# Shaping a nanobody against a Rhodopirellula protein

The target is a transmembrane protein from the bacterium Rhodopirellula, possibly just one domain of it. Its site is a helical surface that mixes hydrophobic and polar side chains.

Target sequence: MAFKVVSSVTVHYKRVVNYAPFLLPTRDTVMEKYLANVKKYVPNPIEDAVESLVNHLRLALANRDSSTVAATDPEELAGIRSGYCSVNLDLTSEQADAAIQKVCEIMKGDKAKCRVTFYYLLAQESDTMHRVAG

Starting nanobody: QVQLVETGGGLVQPGGSLRLSCAASGFNSSSYGMGWARQVPGKGLEWVSYIKPDGSTYYQDSVKGRFTISRDNAKSTVYLQMNSLKPEDTAVYYCATAGGPGSPPYLFFSWGQGTQVTVSS

Predicted structure:
Amino acid sequence: MAFKVVSSVTVHYKRVVNYAPFLLPTRDTVMEKYLANVKKYVPNPIEDAVESLVNHLRLALANRDSSTVAATDPEELAGIRSGYCSVNLDLTSEQADAAIQKVCEIMKGDKAKCRVTFYYLLAQESDTMHRVAG
Amino acid sequence: QVQLVETGGGLVQPGGSLRLSCAASGFNSSSYGMGWARQVPGKGLEWVSYIKPDGSTYYQDSVKGRFTISRDNAKSTVYLQMNSLKPEDTAVYYCATAGGPGSPPYLFFSWGQGTQVTVSS
């Protein structure tokens, strides 16, 4: 089982927001945005997994270009295969490629593929959600 | 299982120096870009420095000439030498690795717990 390097903030959602810059939306607002996007593909998503992904991707999500996946860029997909899929989901190259192909097909109608949703679907379609939620 | 553990934070006077260390385990860290980000009170999370597998180094403008990133692959450890520290450098410093080899620092995905650096007289 993969351990997440995310510190557990065990008090309240509102206290977690105090660590974030006020130039960004509140944690509840950010979570609502990404949860809504995941719901376009997964009607009842695992909210803890979405929260974990938002936290892990927090620097990427601060920039519009990095908050989306360029699915037509083979180098970006190769990076997701060798990084998130291999390191965090513990997938083989073959399993990662299969999951990426599947997620690209699922999201083919979305020109601006949300990175949180893409990563969520990778874990779902590879049966590795337990490595994200926790 | 990815683990990143930062050490070396503390309280230092302006003009002082600190060296942060990040021990990486659970993956082949020498094949990935590694770096540092910091959570500055009132400014939010920003990347600080990044070192690619090929040894290329990158720095945010505000720290260029004062901070030096390096790595020791035999120890799976990344260092941040911070010189000429200013009160504005006060932050929680996080070690992180990118989402894949060669990815830019804003795609950091795996993070350490953070270490506090406080620059105050």

The site includes the target's Leu53 to Ala60, Ser66, Glu75 to Asn88, Arg115 and Tyr119. The nanobody meets it mainly through its CDR3 loop, helped by CDR1 and the framework. Numbering is sequential along each chain, with no antibody scheme applied.

All structures and binding outcomes here are predictions, untested by experiment. Each step mutates the nanobody and is compared with the reference, the best design so far.

## Step 1: Positions 32 and 105

With arginine in place of Tyr32 in CDR1 and isoleucine in place of Pro105 in CDR3, computed binding falls sharply. Tyr32 lay against the target's Ser82 and Val87 and hydrogen-bonded to the Ser82 backbone; arginine keeps only Val87. Position 105 grazes the target's Leu59 either way. The pose shifts, and the binder's Phe27 leaves Val87. The lost ring may matter, but neither mutation is tested alone.

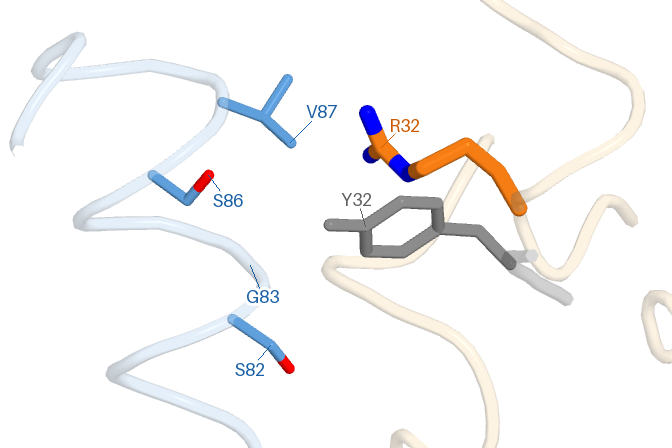
Arginine in place of Tyr32 near Ser82 and Val87, with the old side chain gray, the new one orange and target residues blue. Each close-up shows one of several predicted models, with close polar atoms joined by dashes; the text follows the consensus of the predictions, so the two can differ.

## Step 2: Positions 105 and 109

Tyrosine in place of Pro105 and leucine in place of Phe109, both in CDR3, are predicted to be very damaging. Phe109 nestles among the target's Leu53, His56, Leu57, Tyr84, Asn88 and Tyr119, a pocket suited to a ring, and its backbone hydrogen-bonds to His56. The variant cannot be placed reliably, so its contacts are unknown.

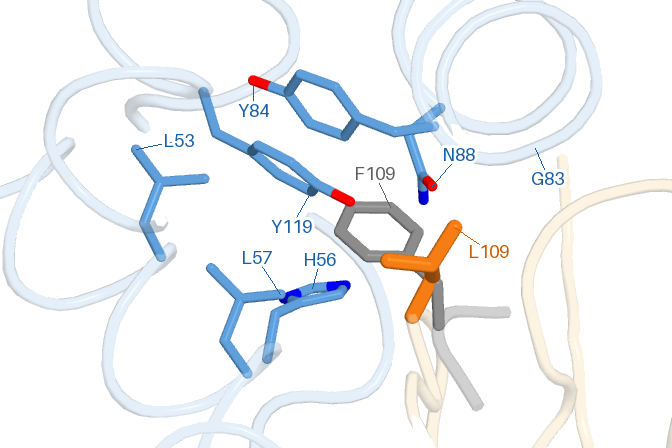
Leucine in place of Phe109, with the target's Leu53, His56, Leu57, Tyr84 and Tyr119.

## Step 3: Positions 106 and 109

Pairing tryptophan in place of Tyr106 with leucine in place of Phe109 sends computed binding far down. Tryptophan preserves this CDR3 position's contacts with the target's Leu59 and Ser66 and its backbone bond to Ala60. Leucine keeps the hydrogen bond to His56 but no longer lies against Leu53, His56 or Asn88, suggesting an underfilled pocket. The pose also moves, separating the binder's Phe27 from Val87.

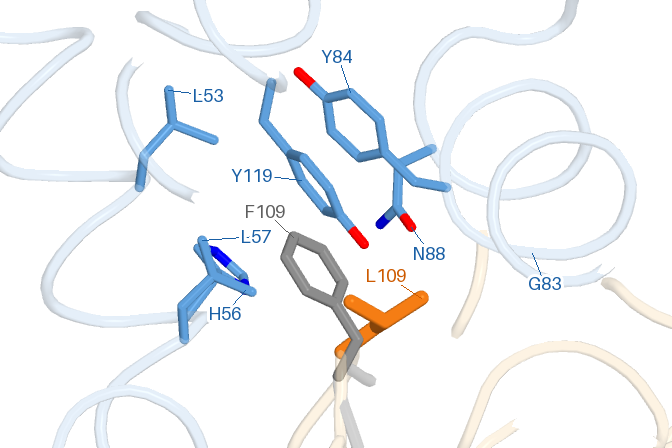
Leucine in place of Phe109 amid the target's Leu53, His56, Tyr84 and Asn88.

## Step 4: Positions 101 and 105

Computed binding drops steeply with tyrosine in place of Pro101 and leucine in place of Pro105. Pro101 rested against the target's Ser82, and no dependable pose remains. Proline restricts the backbone, so replacing both may loosen CDR3.

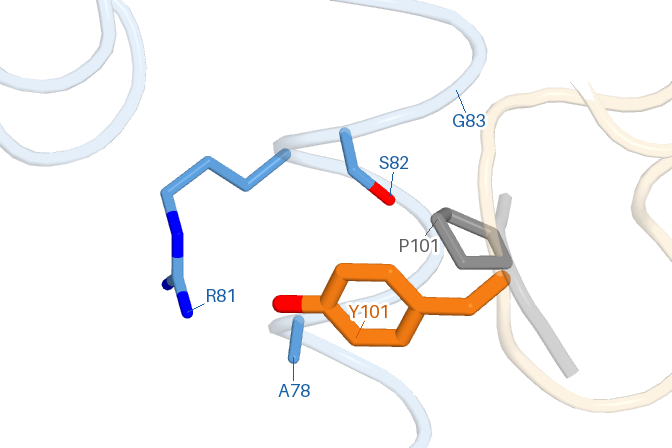
Tyrosine in place of Pro101, near the target's Arg81, Ser82 and Gly83.

## Step 5: Position 110

Glycine in place of Ser110, at the end of CDR3, is predicted to do severe damage. Serine hydrogen-bonds to the target's Asn88. Glycine has no hydroxyl and adds flexibility, either of which could explain why the binder's placement becomes uncertain.

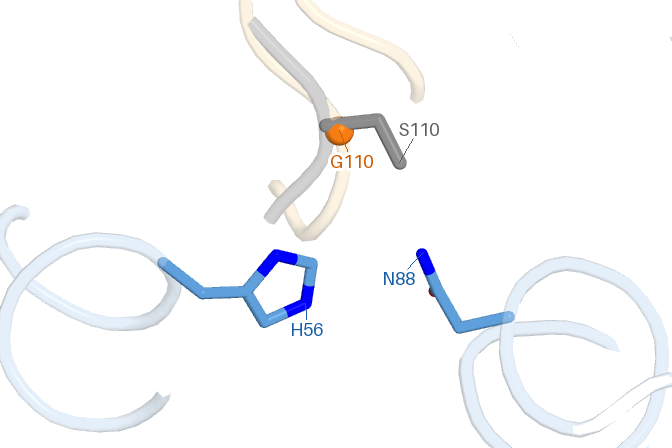
Glycine in place of Ser110, with the target's His56 and Asn88.

## Step 6: Position 106

Phenylalanine in place of Tyr106 lowers computed binding greatly, leaving no trustworthy pose. Only the hydroxyl is removed. Tyrosine's hydrogen bond to the target's Ala60 runs through the backbone, so the contacts do not explain the loss.

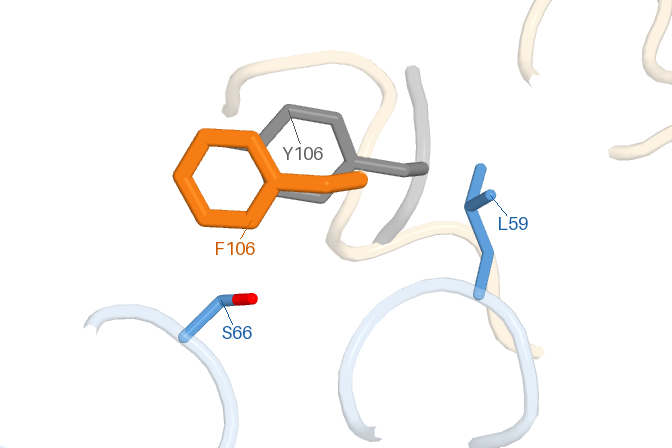
Phenylalanine in place of Tyr106, beside the target's Leu59 and Ser66.

## Step 7: Position 106

With leucine in place of Tyr106, the prediction is again heavily damaging, and the pose unresolved. Leucine could suit the target's Leu59 but offers nothing polar to Ser66. Tyrosine's combination of ring and polar tip may be what fits here.

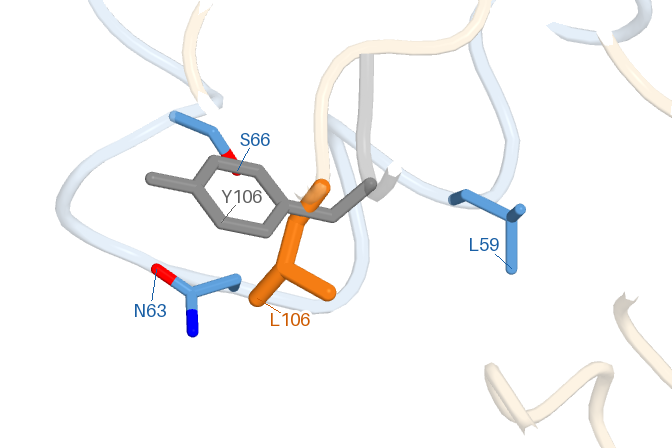
Leucine in place of Tyr106, near the target's Leu59, Asn63 and Ser66.

## Step 8: Positions 28 and 109

Threonine in place of Asn28 and tyrosine in place of Phe109 raise computed binding. Position 28, in CDR1, has no lasting target contact before or after. Tyr109 retains phenylalanine's pocket contacts and backbone bond in a shifted pose. Its hydroxyl may suit the pocket's polar groups, though no new hydrogen bond appears and the credit cannot be divided. Both mutations enter the reference.

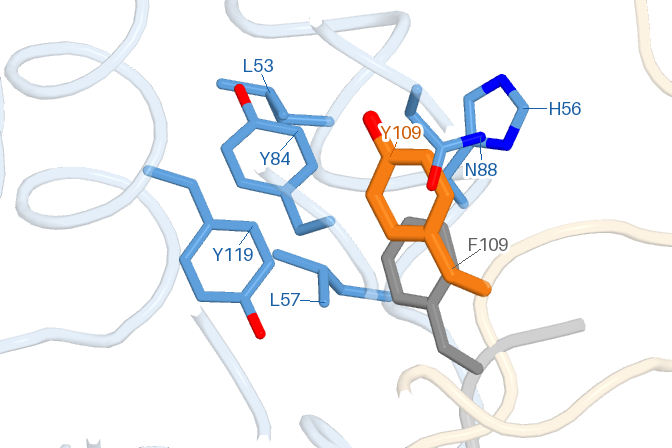
Tyrosine in place of Phe109, among the target's Leu53, His56, Leu57, Tyr84, Asn88 and Tyr119.

## Step 9: Position 102

Tyrosine in place of Gly102, in CDR3, is predicted to be advantageous. Neither residue touches the target consistently, and as the pose adjusts, the binder's Gly99 loses its backbone bond to the target's Tyr84. The contacts leave the gain unexplained; perhaps replacing glycine steadies the loop. Tyr102 is carried forward.

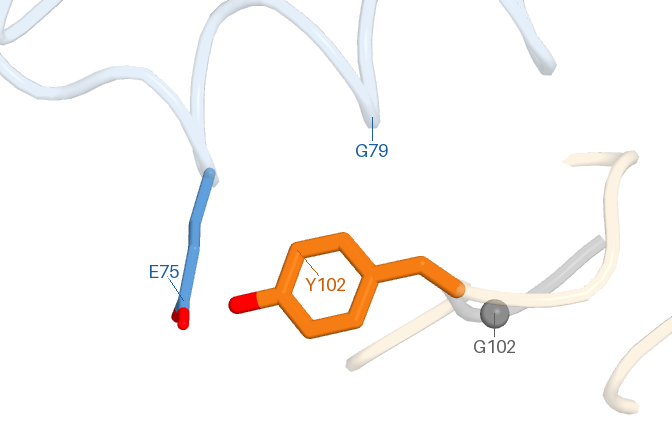
Tyrosine in place of Gly102, with the target's Glu75 and Gly79.

## Step 10: Positions 109 and 110

Computed binding plunges with arginine in place of Tyr109 and leucine in place of Ser110. No reliable pose emerges. Arginine brings charge to a position that filled a largely hydrophobic pocket, while leucine cannot replace serine's hydrogen bond to the target's Asn88. Either could be responsible.

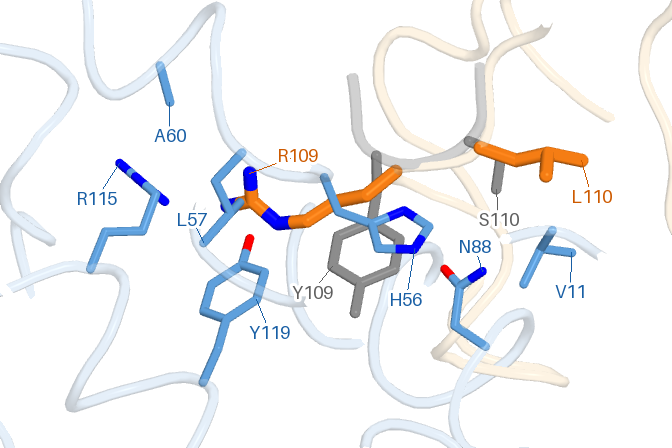
Arginine in place of Tyr109 and leucine in place of Ser110, overlaid on the reference pose near the target's His56, Leu57 and Asn88.

## Step 11: Position 106

Phenylalanine in place of Tyr106, tried on the updated reference, is predicted to be strongly damaging. Tyrosine now lies against the target's Ser66 and Arg115, polar neighbors that plausibly favor its hydroxyl. Without that group, the pose is again uncertain.

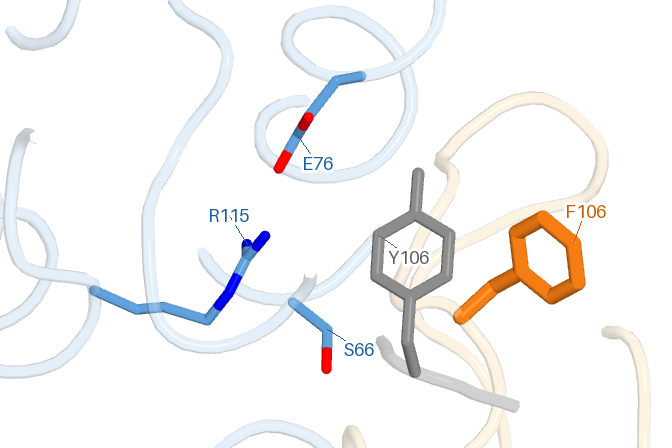
Phenylalanine in place of Tyr106, overlaid on the reference pose with the target's Ser66, Glu76 and Arg115.

## Step 12: Positions 98 and 104

Glycine in place of Ala98 and aspartate in place of Pro104 cut computed binding drastically, and the binder finds no clear placement. Ala98 only brushes the target's Gly83 and Tyr84, and Pro104 has no persistent contact, so the cost may lie in a more flexible CDR3.

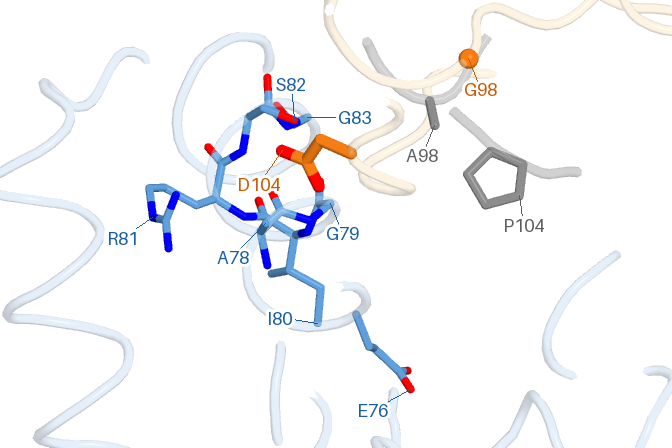
Glycine in place of Ala98 and aspartate in place of Pro104, overlaid on the reference pose by the target's Glu76 and Ala78 to Gly83.

## Step 13: Position 98

On its own, glycine in place of Ala98 also takes computed binding far down. The pose is lost without any help from the aspartate. With so little target contact, alanine may serve mainly to brace the base of the loop.

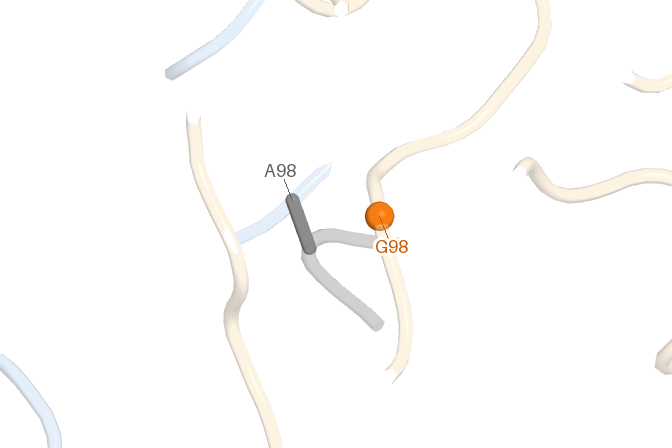
Glycine in place of Ala98, overlaid on the reference pose, with no target residue near enough to draw.

## Step 14: Position 108

A large fall in computed binding follows leucine in place of Phe108. Both side chains in this CDR3 position meet the target's Leu59, but the pose shifts. The broader ring may cover Leu59 or support the loop better, although the contacts alone do not show why.

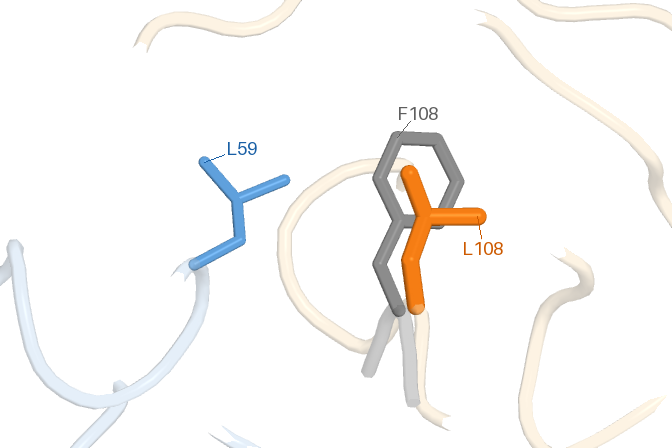
Leucine in place of Phe108, beside the target's Leu59.

## Step 15: Positions 98 and 108

Together, glycine in place of Ala98 and leucine in place of Phe108 are predicted to be highly damaging, as each is alone. In a displaced pose, Leu108 still meets the target's Leu59, while Gly98 skims Gly83 and loses Tyr84.

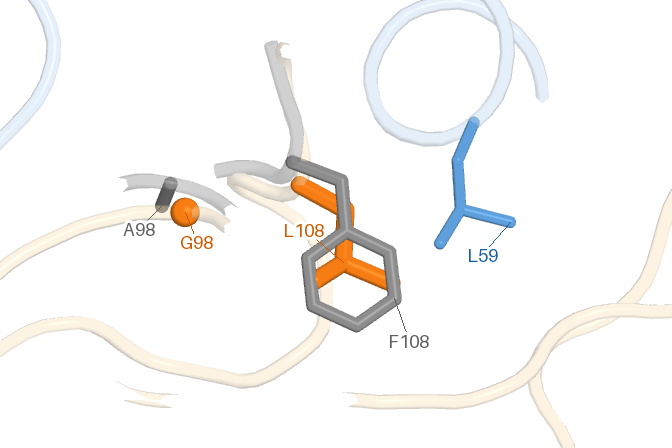
Leucine in place of Phe108 and glycine in place of Ala98, with the target's Leu59.

## Step 16: Positions 29 and 53

With phenylalanine in place of Ser29 in CDR1 and alanine in place of Pro53 in CDR2, computed binding goes up. Neither position holds a target contact before or after. The pose shifts and the binder's Tyr106 gains contact with the target's Glu76, suggesting an indirect effect of one or both mutations. Both are kept.

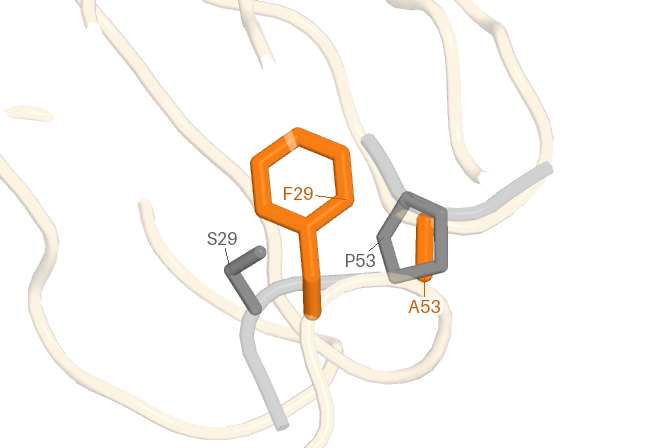
Phenylalanine in place of Ser29 and alanine in place of Pro53, with no target residue near enough to draw.

## What this target wants

The best design comes from step 16 and carries Thr28, Phe29, Ala53, Tyr102 and Tyr109. Its computed binding is far above the starting design's, with a confidently modelled interface.

Final nanobody: QVQLVETGGGLVQPGGSLRLSCAASGFTFSSYGMGWARQVPGKGLEWVSYIKADGSTYYQDSVKGRFTISRDNAKSTVYLQMNSLKPEDTAVYYCATAGGPYSPPYLFYSWGQGTQVTVSS

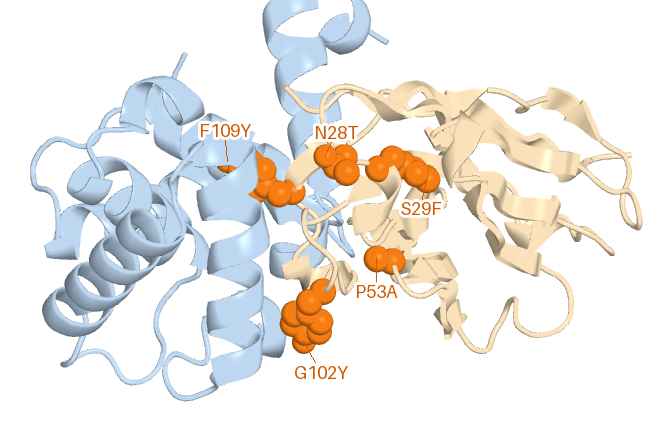
The final complex, with the target pale blue, the binder pale orange and side chains that differ from the start as orange spheres.

The predictions favor an aromatic ring at binder position 109, filling the pocket around the target's Leu53, His56, Leu57, Tyr84 and Tyr119, with serine at 110 to bond to Asn88. They prefer tyrosine at 106, against the target's Ser66 and Glu76, and phenylalanine at 108, against Leu59. Tyrosine also beats glycine at 102, and ends up touching the target's Glu75.

The binder's Tyr32 covers Val87 and Leu107 meets Gly79. Framework residues Leu45 and Trp111 lie against the target's Arg58 and Leu59, with Trp111 bonding to the His56 backbone. Leu45, Leu107 and Trp111 are never varied.

The predictions argue against glycine at 98 or 110, leucine at 106 or 108, and removing the Tyr106 hydroxyl. Arginine at 32, non-aromatic residues at 109 and replacements for the CDR3 prolines also look risky, though they are only tested alongside other mutations.